Student: Which surface of mouse developmental pluripotency-associated protein 5A does this antibody Fv cover? Here are the sequences, numbered sequentially along each chain.

Target: MMVTLVTRKDIPPWVKVPEDLKDPEVFQVQSLVLKYLFGPQGSRMSHIEQVSQAMFELKNLESPEELIEVFIYGSQNNKIRAKWMLQSMAERYHLRQQKGVLKLEESMKTLELGQCIE

Starting design: VH: QVQLQQSGPRLVRPSQTLSLTCAISGDSVSSTSSAWSWIRQSPSRGLEWLGRTYKRTSWRDDYAVSVKSRITVNPDTSRNQFTLQLNSVTPEDTALYYCARGEQRGGRFGFYFEYWGQGTLVTVSS VL: QSALTQPASVSGSPGQSITISCTGTSSEVGILGFVSWYQQHPDKAPKVLLYEVSKRPSGVSSRFSGSKSGNTASLTISGLQAEDQADYHCSSLLYGNMWVFGGGTKLTVL

In silico complex, binder last:
Amino acid sequence: MMVTLVTRKDIPPWVKVPEDLKDPEVFQVQSLVLKYLFGPQGSRMSHIEQVSQAMFELKNLESPEELIEVFIYGSQNNKIRAKWMLQSMAERYHLRQQKGVLKLEESMKTLELGQCIE
Amino acid sequence: QVQLQQSGPRLVRPSQTLSLTCAISGDSVSSTSSAWSWIRQSPSRGLEWLGRTYKRTSWRDDYAVSVKSRITVNPDTSRNQFTLQLNSVTPEDTALYYCARGEQRGGRFGFYFEYWGQGTLVTVSS
Amino acid sequence: QSALTQPASVSGSPGQSITISCTGTSSEVGILGFVSWYQQHPDKAPKVLLYEVSKRPSGVSSRFSGSKSGNTASLTISGLQAEDQADYHCSSLLYGNMWVFGGGTKLTVL
Repeated sequence: MMVTLVTRKDIPPWVKVPEDLKDPEVFQVQSLVLKYLFGPQGSRMSHIEQVSQAMFELKNLESPEELIEVFIYGSQNNKIRAKWMLQSMAERYHLRQQKGVLKLEESMKTLELGQCIE
Repeated sequence: QVQLQQSGPRLVRPSQTLSLTCAISGDSVSSTSSAWSWIRQSPSRGLEWLGRTYKRTSWRDDYAVSVKSRITVNPDTSRNQFTLQLNSVTPEDTALYYCARGEQRGGRFGFYFEYWGQGTLVTVSS
Repeated sequence: QSALTQPASVSGSPGQSITISCTGTSSEVGILGFVSWYQQHPDKAPKVLLYEVSKRPSGVSSRFSGSKSGNTASLTISGLQAEDQADYHCSSLLYGNMWVFGGGTKLTVL
């Protein structure tokens, strides 16, 4: 995972002024969660940029297996909103994983007691 | 040598705002190498990180999703302190509240909460 | 809401080694290389023992060591002493600039 992966050549049309590029928000995420957020090879990134009216750049740190920094550019309101959107998506992913484990455990216990939960 | 000294009320009524202050000595709240956090502790939930403020080019904040609709962490550069405001409190917000300093390293993660305030037990009760 | 699971208690006798585990609750959102460990004596603020899994800040005894394997981080205390009786907390970066702590482990020295 090299730093070159974070460089992009195009700027979306909703990033209109140089000021939008100077003070990015930073969102730190595990590489596994990043794949969930942006899809394989970032296939959903452009769509999420368009919905949030922000621009994302990924910075691969010297711990590439575990943590990625997502730099978020745009107007003050747009980059803050985009960061909150990504945080909410990551939270829902985390809760879904926890619920899956808990639901399995409850189902196994209910089966041992001769009951079934939907 | 960094020291964090907390102050604020110990009893808050439900629906009111909890406000705490953390005074900093031995460092600047504006230091670009530090982040200023609030962490609380209760028997039922253990330690719980609530949020932080820190300065890069501009001031930034990050809040735990569970409290983000109610929390504000503000720096006060003139008094070299930062504050916690937690709105619309309920008895579930009863906890021992700590302020803490974490290191912020450019481009790298690996910081921890090295300096902690002395703690403030806040009870939310009628 | 703990994304990290620790045993509620452990015990050991002076001179023994003990290990406290910290496990992510999901294999896909697990322990990162940024796990830190804190010791907390009664009525005191937590004190950092280790950061980035195994690094010790200045002034922390080499009796405290850390490791990580898969989705589990471990704190090992060798040469157990009475003063080690305390609560121990693990912490990790979860996602979106969120820090999470384990539920804590009460260590009793017998």

Tutor: It covers the target strand from E25 to V29, loops around D23 and L67, and a helical face from K83 to Q97. All structures and outcomes here are computed, not measured. Binder residues are labelled heavy or light, and each step is compared with the best design so far, the reference.

Student: Heavy F109 grazes target Q28, and light L93 rests against Q28 and L67. How does predicted affinity change with heavy F109->L plus light L93->W?

Tutor: Predicted affinity falls, so neither is kept. No reliable pose emerges. Tryptophan may be too bulky there, but this step cannot separate the mutations.

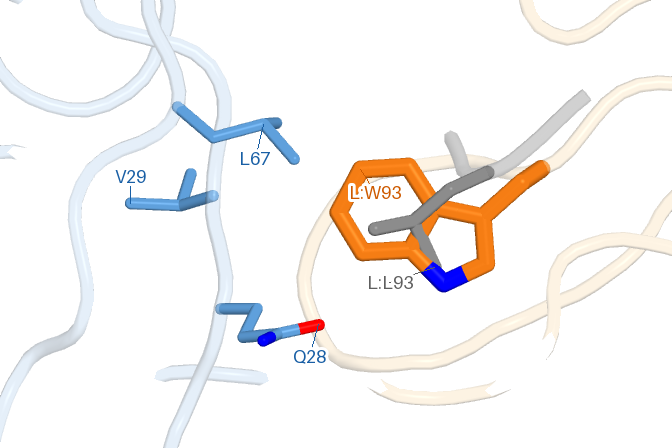
Light L93->W near target Q28, V29 and L67, with the old side chain gray, the new one orange and target residues blue. Dashes in these pictures mark polar contacts in a single prediction; the discussion ignores those that don't recur across predictions.

Student: Light G96 hydrogen-bonds with target Q28, backbone to backbone. Does light G96->F weaken or strengthen binding?

Tutor: It weakens predicted binding and leaves the pose uncertain. Backbones this close probably leave little room for a ring.

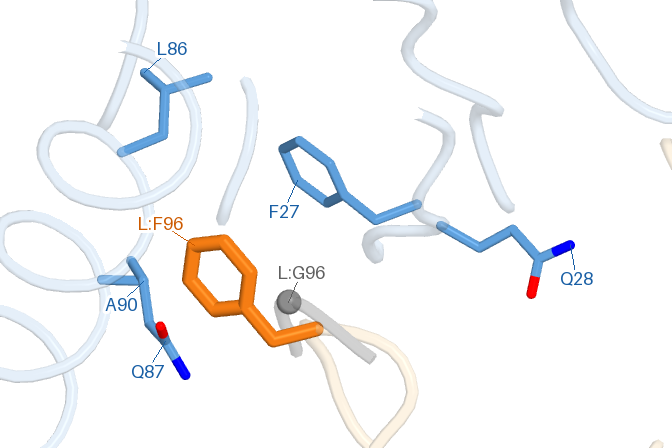
Light G96->F near target F27, Q28, Q87 and A90.

Student: Light L32 lies against target Q30. Is light L32->S a gain-of-binding variant?

Tutor: No, it is predicted to lose binding. Serine offers less nonpolar surface, but without a dependable pose the cause stays unclear.

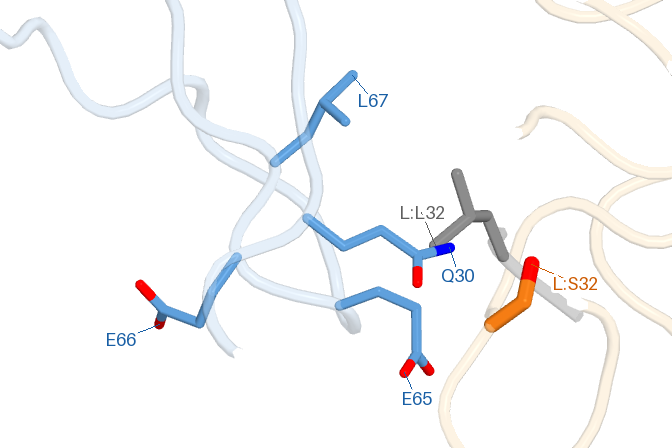
Light L32->S beside target Q30, E65, E66 and L67.

Student: Heavy F111 has no stable target contact, while light E28 touches and hydrogen-bonds to target Y93. After heavy F111->Y and light E28->G, is binding more or less avid?

Tutor: More avid, the prediction suggests, and this becomes the reference. Heavy Y111 only brushes target Q28, light G28 brushes target L32, and light S26 leaves target Q97. These contacts do not explain the gain or show which mutation supplies it.

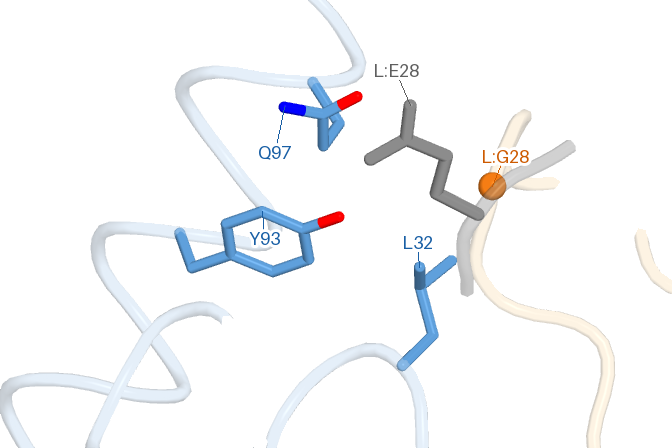
Light E28->G near target L32, Y93 and Q97.

Student: Heavy R60 forms salt bridges with target D23 and E25 and hydrogen-bonds to the P24 backbone. If I order heavy R60->N, should I expect better or worse binding?

Tutor: Far worse; predicted binding drops sharply, with no trustworthy pose. Short, neutral asparagine presumably cannot replace a long, positive side chain at this acidic patch.

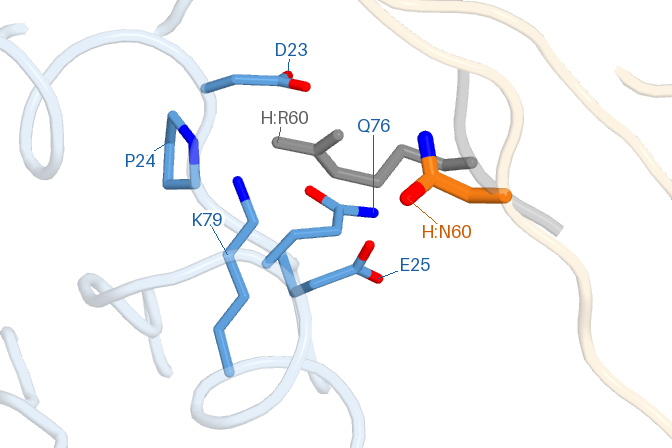
Heavy R60->N beside target D23, P24 and E25.

Student: Light I31 just reaches target Q30. Would light I31->N compromise the binder's hold?

Tutor: Unlikely; the predicted hold stays about the same, so the reference stands. Light N31 hydrogen-bonds to target E66, but the pose shifts and light F34 leaves target L67. Gains and losses may cancel.

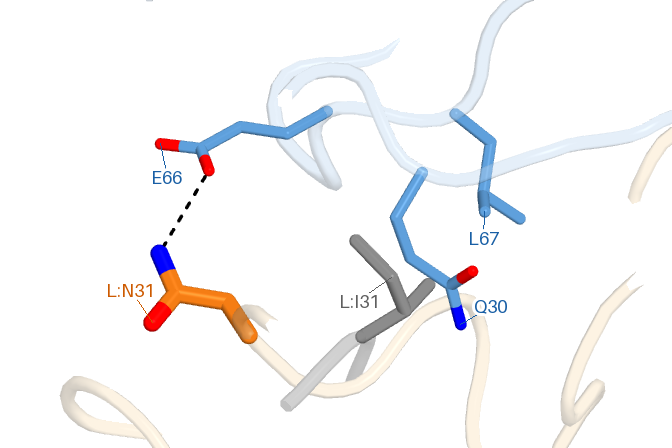
Light I31->N near target Q30, E66 and L67.

Student: Heavy R56 has no lasting target contact, and heavy R60 pairs with target D23 and E25. What do heavy R56->Q and R60->K do to predicted affinity?

Tutor: Predicted affinity rises, and both carry forward. Heavy Q56 grazes target P24. Heavy K60 keeps the salt bridges and bonds to the target backbone at D23 and P24, despite the like charge of target K79 nearby. Lysine appears to suit the patch, though either mutation could supply the gain.

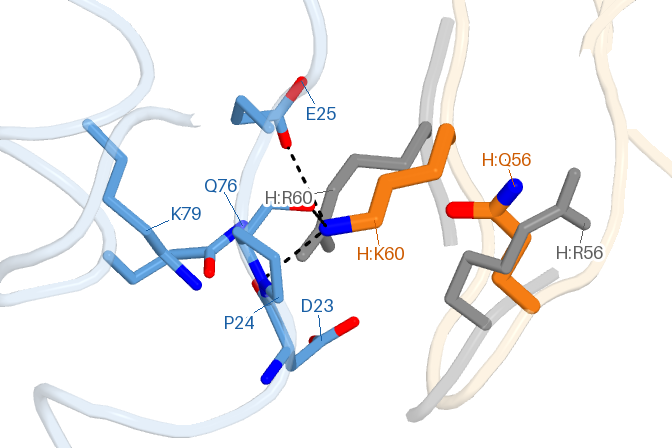
Heavy R60->K and R56->Q near target D23, P24, E25 and K79.

Student: Heavy F109 still only skims target Q28. Does heavy F109->I weaken or strengthen binding?

Tutor: It strengthens predicted binding slightly and joins the reference. Heavy I109 settles against target V26, while light L93 and N97 gain backbone hydrogen bonds with target Q30 and Q28, respectively. The branched side chain may fit the strand better, although heavy R108 loses a salt bridge to target E69.

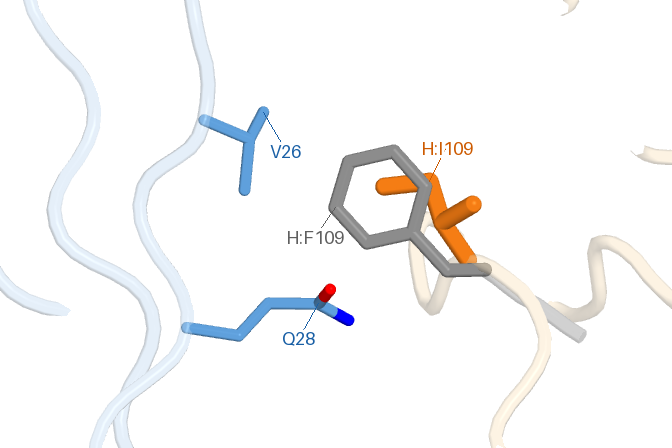
Heavy F109->I beside target V26 and Q28.

Student: Heavy R108 forms a salt bridge with target E66, and light S27 brushes target Q97. Should heavy R108->Y with light S27->T count as a gain of binding?

Tutor: No, the predicted effect is about neutral, and neither is kept. Heavy Y108 contacts target L61, E62, L67 and E69 and bonds to the E62 backbone. Light T27 meets target Q97 and Q98. The added packing may merely repay the lost charge pair.

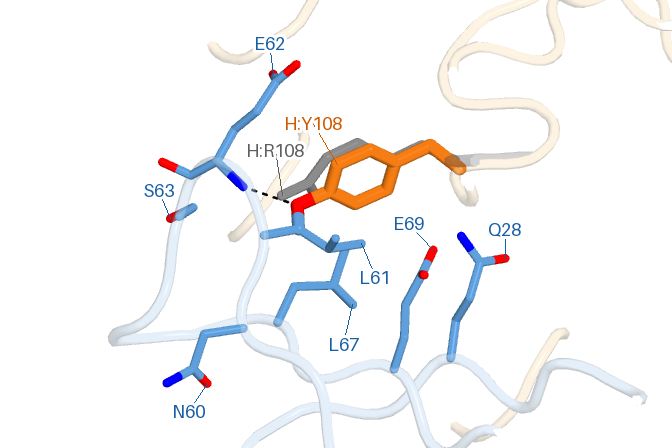
Heavy R108->Y among target L61, E62, L67 and E69.

Student: Heavy S58 hydrogen-bonds to target D23, and light G96 now grazes the target strand, Q87 and A90. After heavy S58->H and light G96->N, is binding more or less avid?

Tutor: Much less avid, by the prediction. Heavy H58 still bonds to target D23, and light N96 bonds to the target backbone at V26 and Q28. However, the pose shifts, and hydrogen bonds to target K83 and Q30 disappear. The new local bonds may come at the expense of the overall fit.

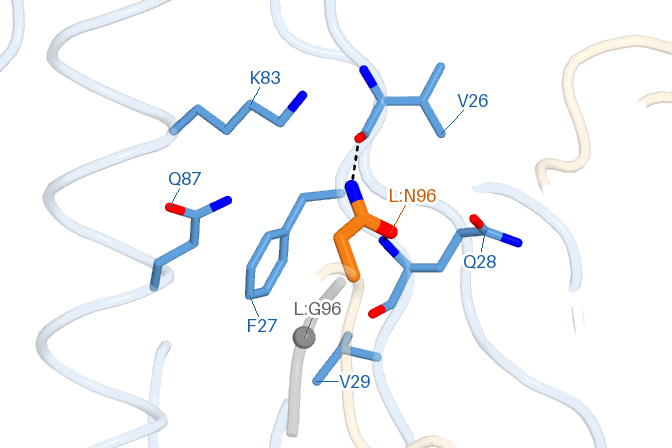
Light G96->N near target V26, F27, Q28 and Q87.

Student: Heavy I109 rests on target V26, and light V29 skims target L32, V33 and Y93. Would heavy I109->Y with light V29->Y compromise the hold?

Tutor: Yes, the modelled hold loosens. Light Y29 lies against target V33, Y93 and Q97, but heavy Y109 finds no stable partner. Losing the V26 contact may outweigh the new packing, though the effects are not separated.

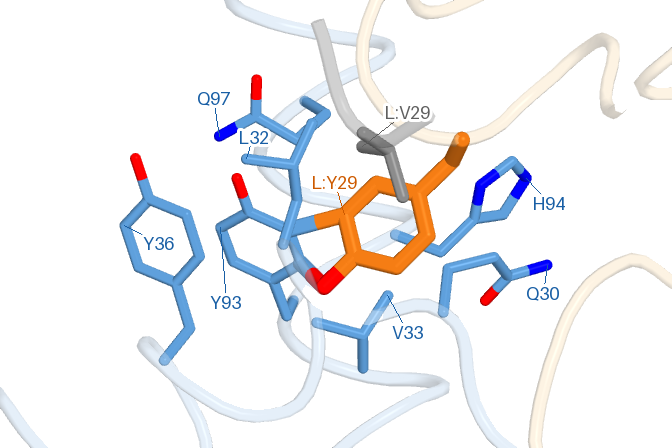
Light V29->Y near target V33, Y93 and Q97.

Student: Heavy Y111 now contacts target L67, and light F34 covers target E66 and L67. How does predicted affinity respond to heavy Y111->R with light F34->G?

Tutor: Predicted affinity holds steady, and the reference stays. Light G34 makes no lasting contact, while heavy R111 pairs with target E66 and heavy R108 with target E69. Salt bridges may compensate for the missing rings.

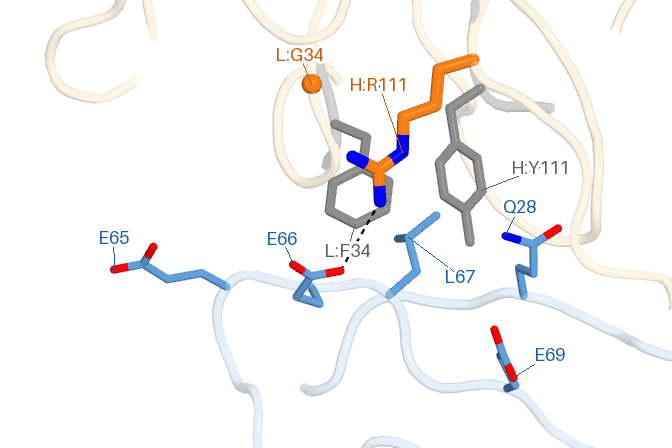
Heavy Y111->R and light F34->G near target E66, L67 and E69.

Student: Does light F34->G alone, removing that ring from target E66 and L67, weaken or strengthen binding?

Tutor: Neither; predicted binding is steady, and the mutation is not kept. Light G34 only grazes target L67, while heavy R105 gains a salt bridge to target E62. The ring seems dispensable even without heavy R111, perhaps because nearby contacts rearrange.

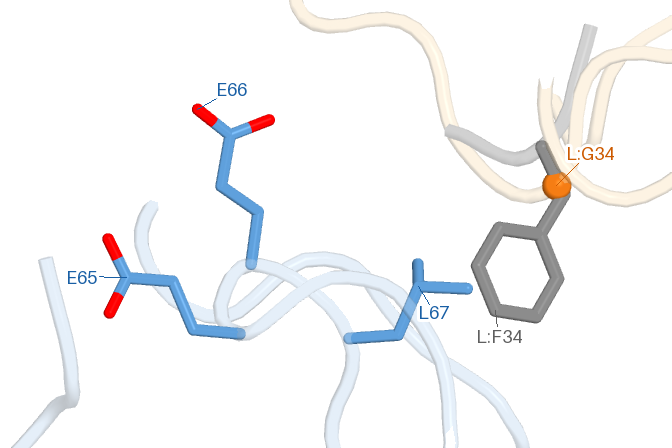
Light F34->G beside target E65, E66 and L67.

Student: Heavy R108 pairs with target E66, and light G96 sits lightly between the target's strand and helix. Is heavy R108->H with light G96->W a gain-of-binding variant?

Tutor: No, the predicted loss is large. Heavy H108 touches target L61 and bonds to E69, while light W96 contacts target F27 and the helix from Q87 to H94. The pose shifts, and light L94 and Y95 lose contacts on that helix. Tryptophan may act as a wedge, though histidine could contribute.

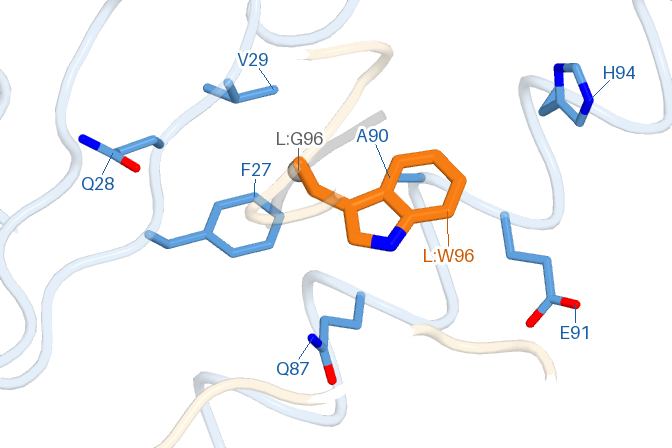
Light G96->W among target F27, Q87, A90, E91 and H94.

Student: Heavy I109 contacts target V26, and heavy Y111 contacts target L67. After heavy I109->L and Y111->F, is binding more or less avid?

Tutor: Apparently neither; predicted binding looks unchanged, and the reference stands. Heavy L109 meets target Q28, and heavy F111 meets target L61 and L67, so similar side chains seem to offer comparable packing. This hints that light L93->W caused the first step's loss, although the background differs.

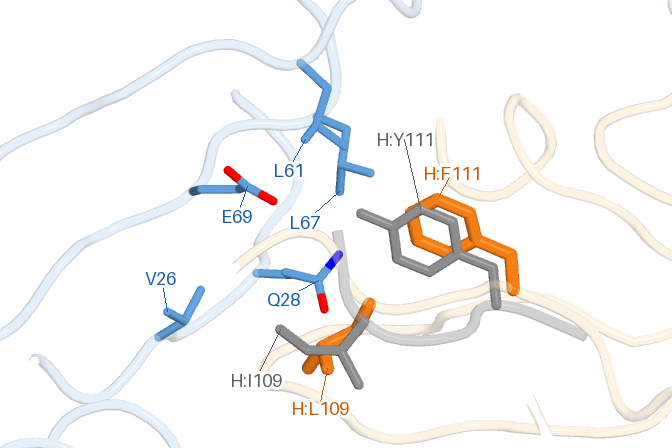
Heavy Y111->F and I109->L near target V26, Q28, L61 and L67.

Student: Light G30 brushes target Q30, and light Y95 lies along target A90, E91 and H94. If I order light G30->Y with Y95->V, should I expect better or worse binding?

Tutor: Worse; predicted binding drops. Light Y30 contacts target Q30, L32 and V33 and bonds to Y93. Light V95 touches target V33 and A90, but neither E91 nor H94. Valine may be too short to cover the helix, though it is not changed alone.

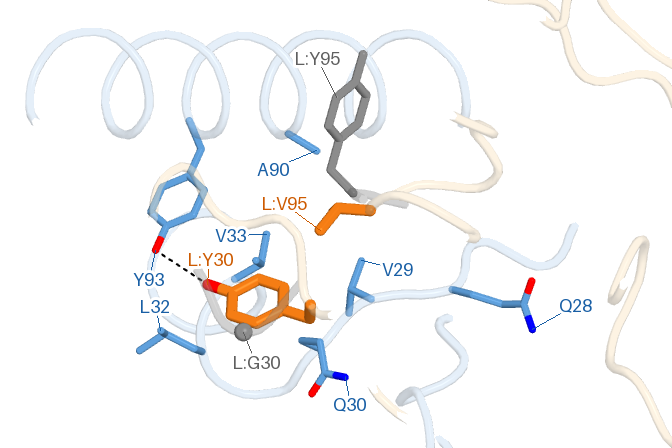
Light Y95->V and G30->Y near target Q30, V33, A90 and Y93.

Student: Heavy S58 bonds to target D23, while light G33 has no regular target partner. Would heavy S58->H with light G33->N compromise the hold?

Tutor: Yes, the predicted hold weakens. Heavy H58 keeps its bonding to target D23 and reaches Q76, and light N33 bonds to the target E65 backbone. Meanwhile, light L93 and N97 lose backbone bonds with target Q30 and Q28, which may matter more. Either mutation could be responsible.

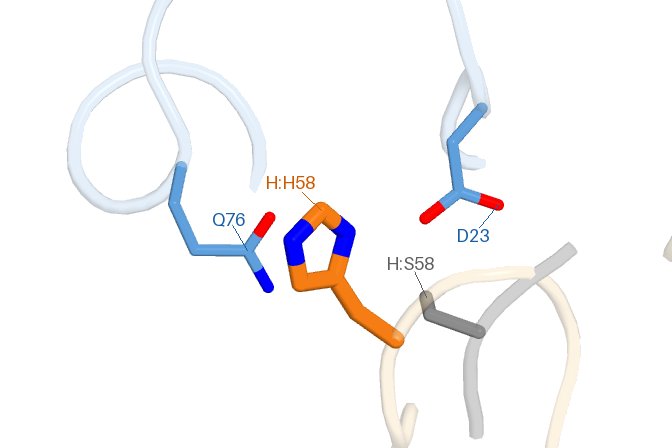
Heavy S58->H beside target D23 and Q76.

Student: Light Y95 spans target A90, E91 and H94, and light G96 skims the target strand and helix. What happens to predicted affinity with light Y95->I and G96->S?

Tutor: Predicted affinity falls. Light I95 contacts target F27, V29 and A90, and light S96 bonds to the target Q28 backbone. Packing against target E91 and H94 is again reduced, a plausible cause, though replacing glycine may also cost something.

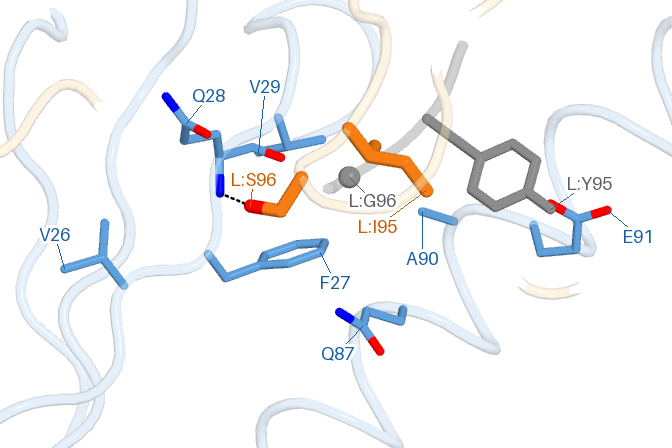
Light Y95->I and G96->S near target F27, Q28, V29 and A90.

Student: Which design is best overall?

Tutor: The one carrying heavy R56->Q, R60->K, F109->I and F111->Y with light E28->G. It is predicted to bind far better than the start, with moderate confidence in its modelled interface.

Final design: VH: QVQLQQSGPRLVRPSQTLSLTCAISGDSVSSTSSAWSWIRQSPSRGLEWLGRTYKQTSWKDDYAVSVKSRITVNPDTSRNQFTLQLNSVTPEDTALYYCARGEQRGGRIGYYFEYWGQGTLVTVSS VL: QSALTQPASVSGSPGQSITISCTGTSSGVGILGFVSWYQQHPDKAPKVLLYEVSKRPSGVSSRFSGSKSGNTASLTISGLQAEDQADYHCSSLLYGNMWVFGGGTKLTVL

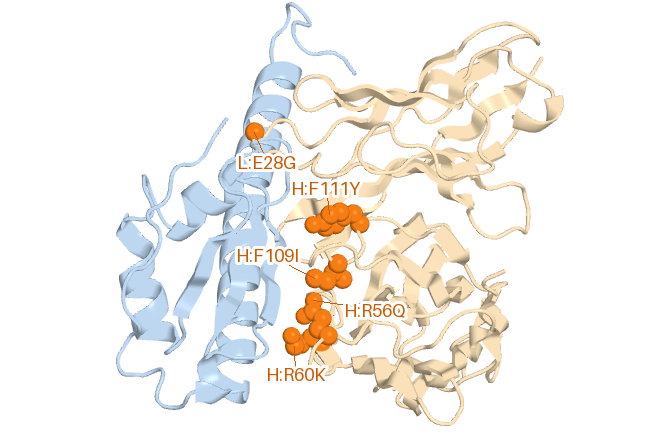
The final complex, with the target pale blue, the binder pale orange and side chains that differ from the start as orange spheres.

Student: What does this target want from a binder?

Tutor: The predictions favor a long, positive side chain at heavy 60 facing target D23 and E25, with heavy S58 hydrogen-bonding alongside. Along the target strand, they favor backbone bonds from light L93 and N97 and, slightly, a branched nonpolar residue at heavy 109. On the helix, they favor the broad ring of light Y95, accompanied by light L94 against target H94 and heavy D62 paired with target K83. The region around target E66 and L67 appears to accept either packing or charge pairs.

They argue against asparagine at heavy 60, serine at light 32, smaller aliphatic residues at light 95 and probably added bulk at light 93. Every variant replacing light G96 is predicted to bind worse, so glycine looks safest there. Much of this rests on paired mutations, but it repeatedly suggests that extra local contacts are of little use when they disturb the fit along the strand and helix.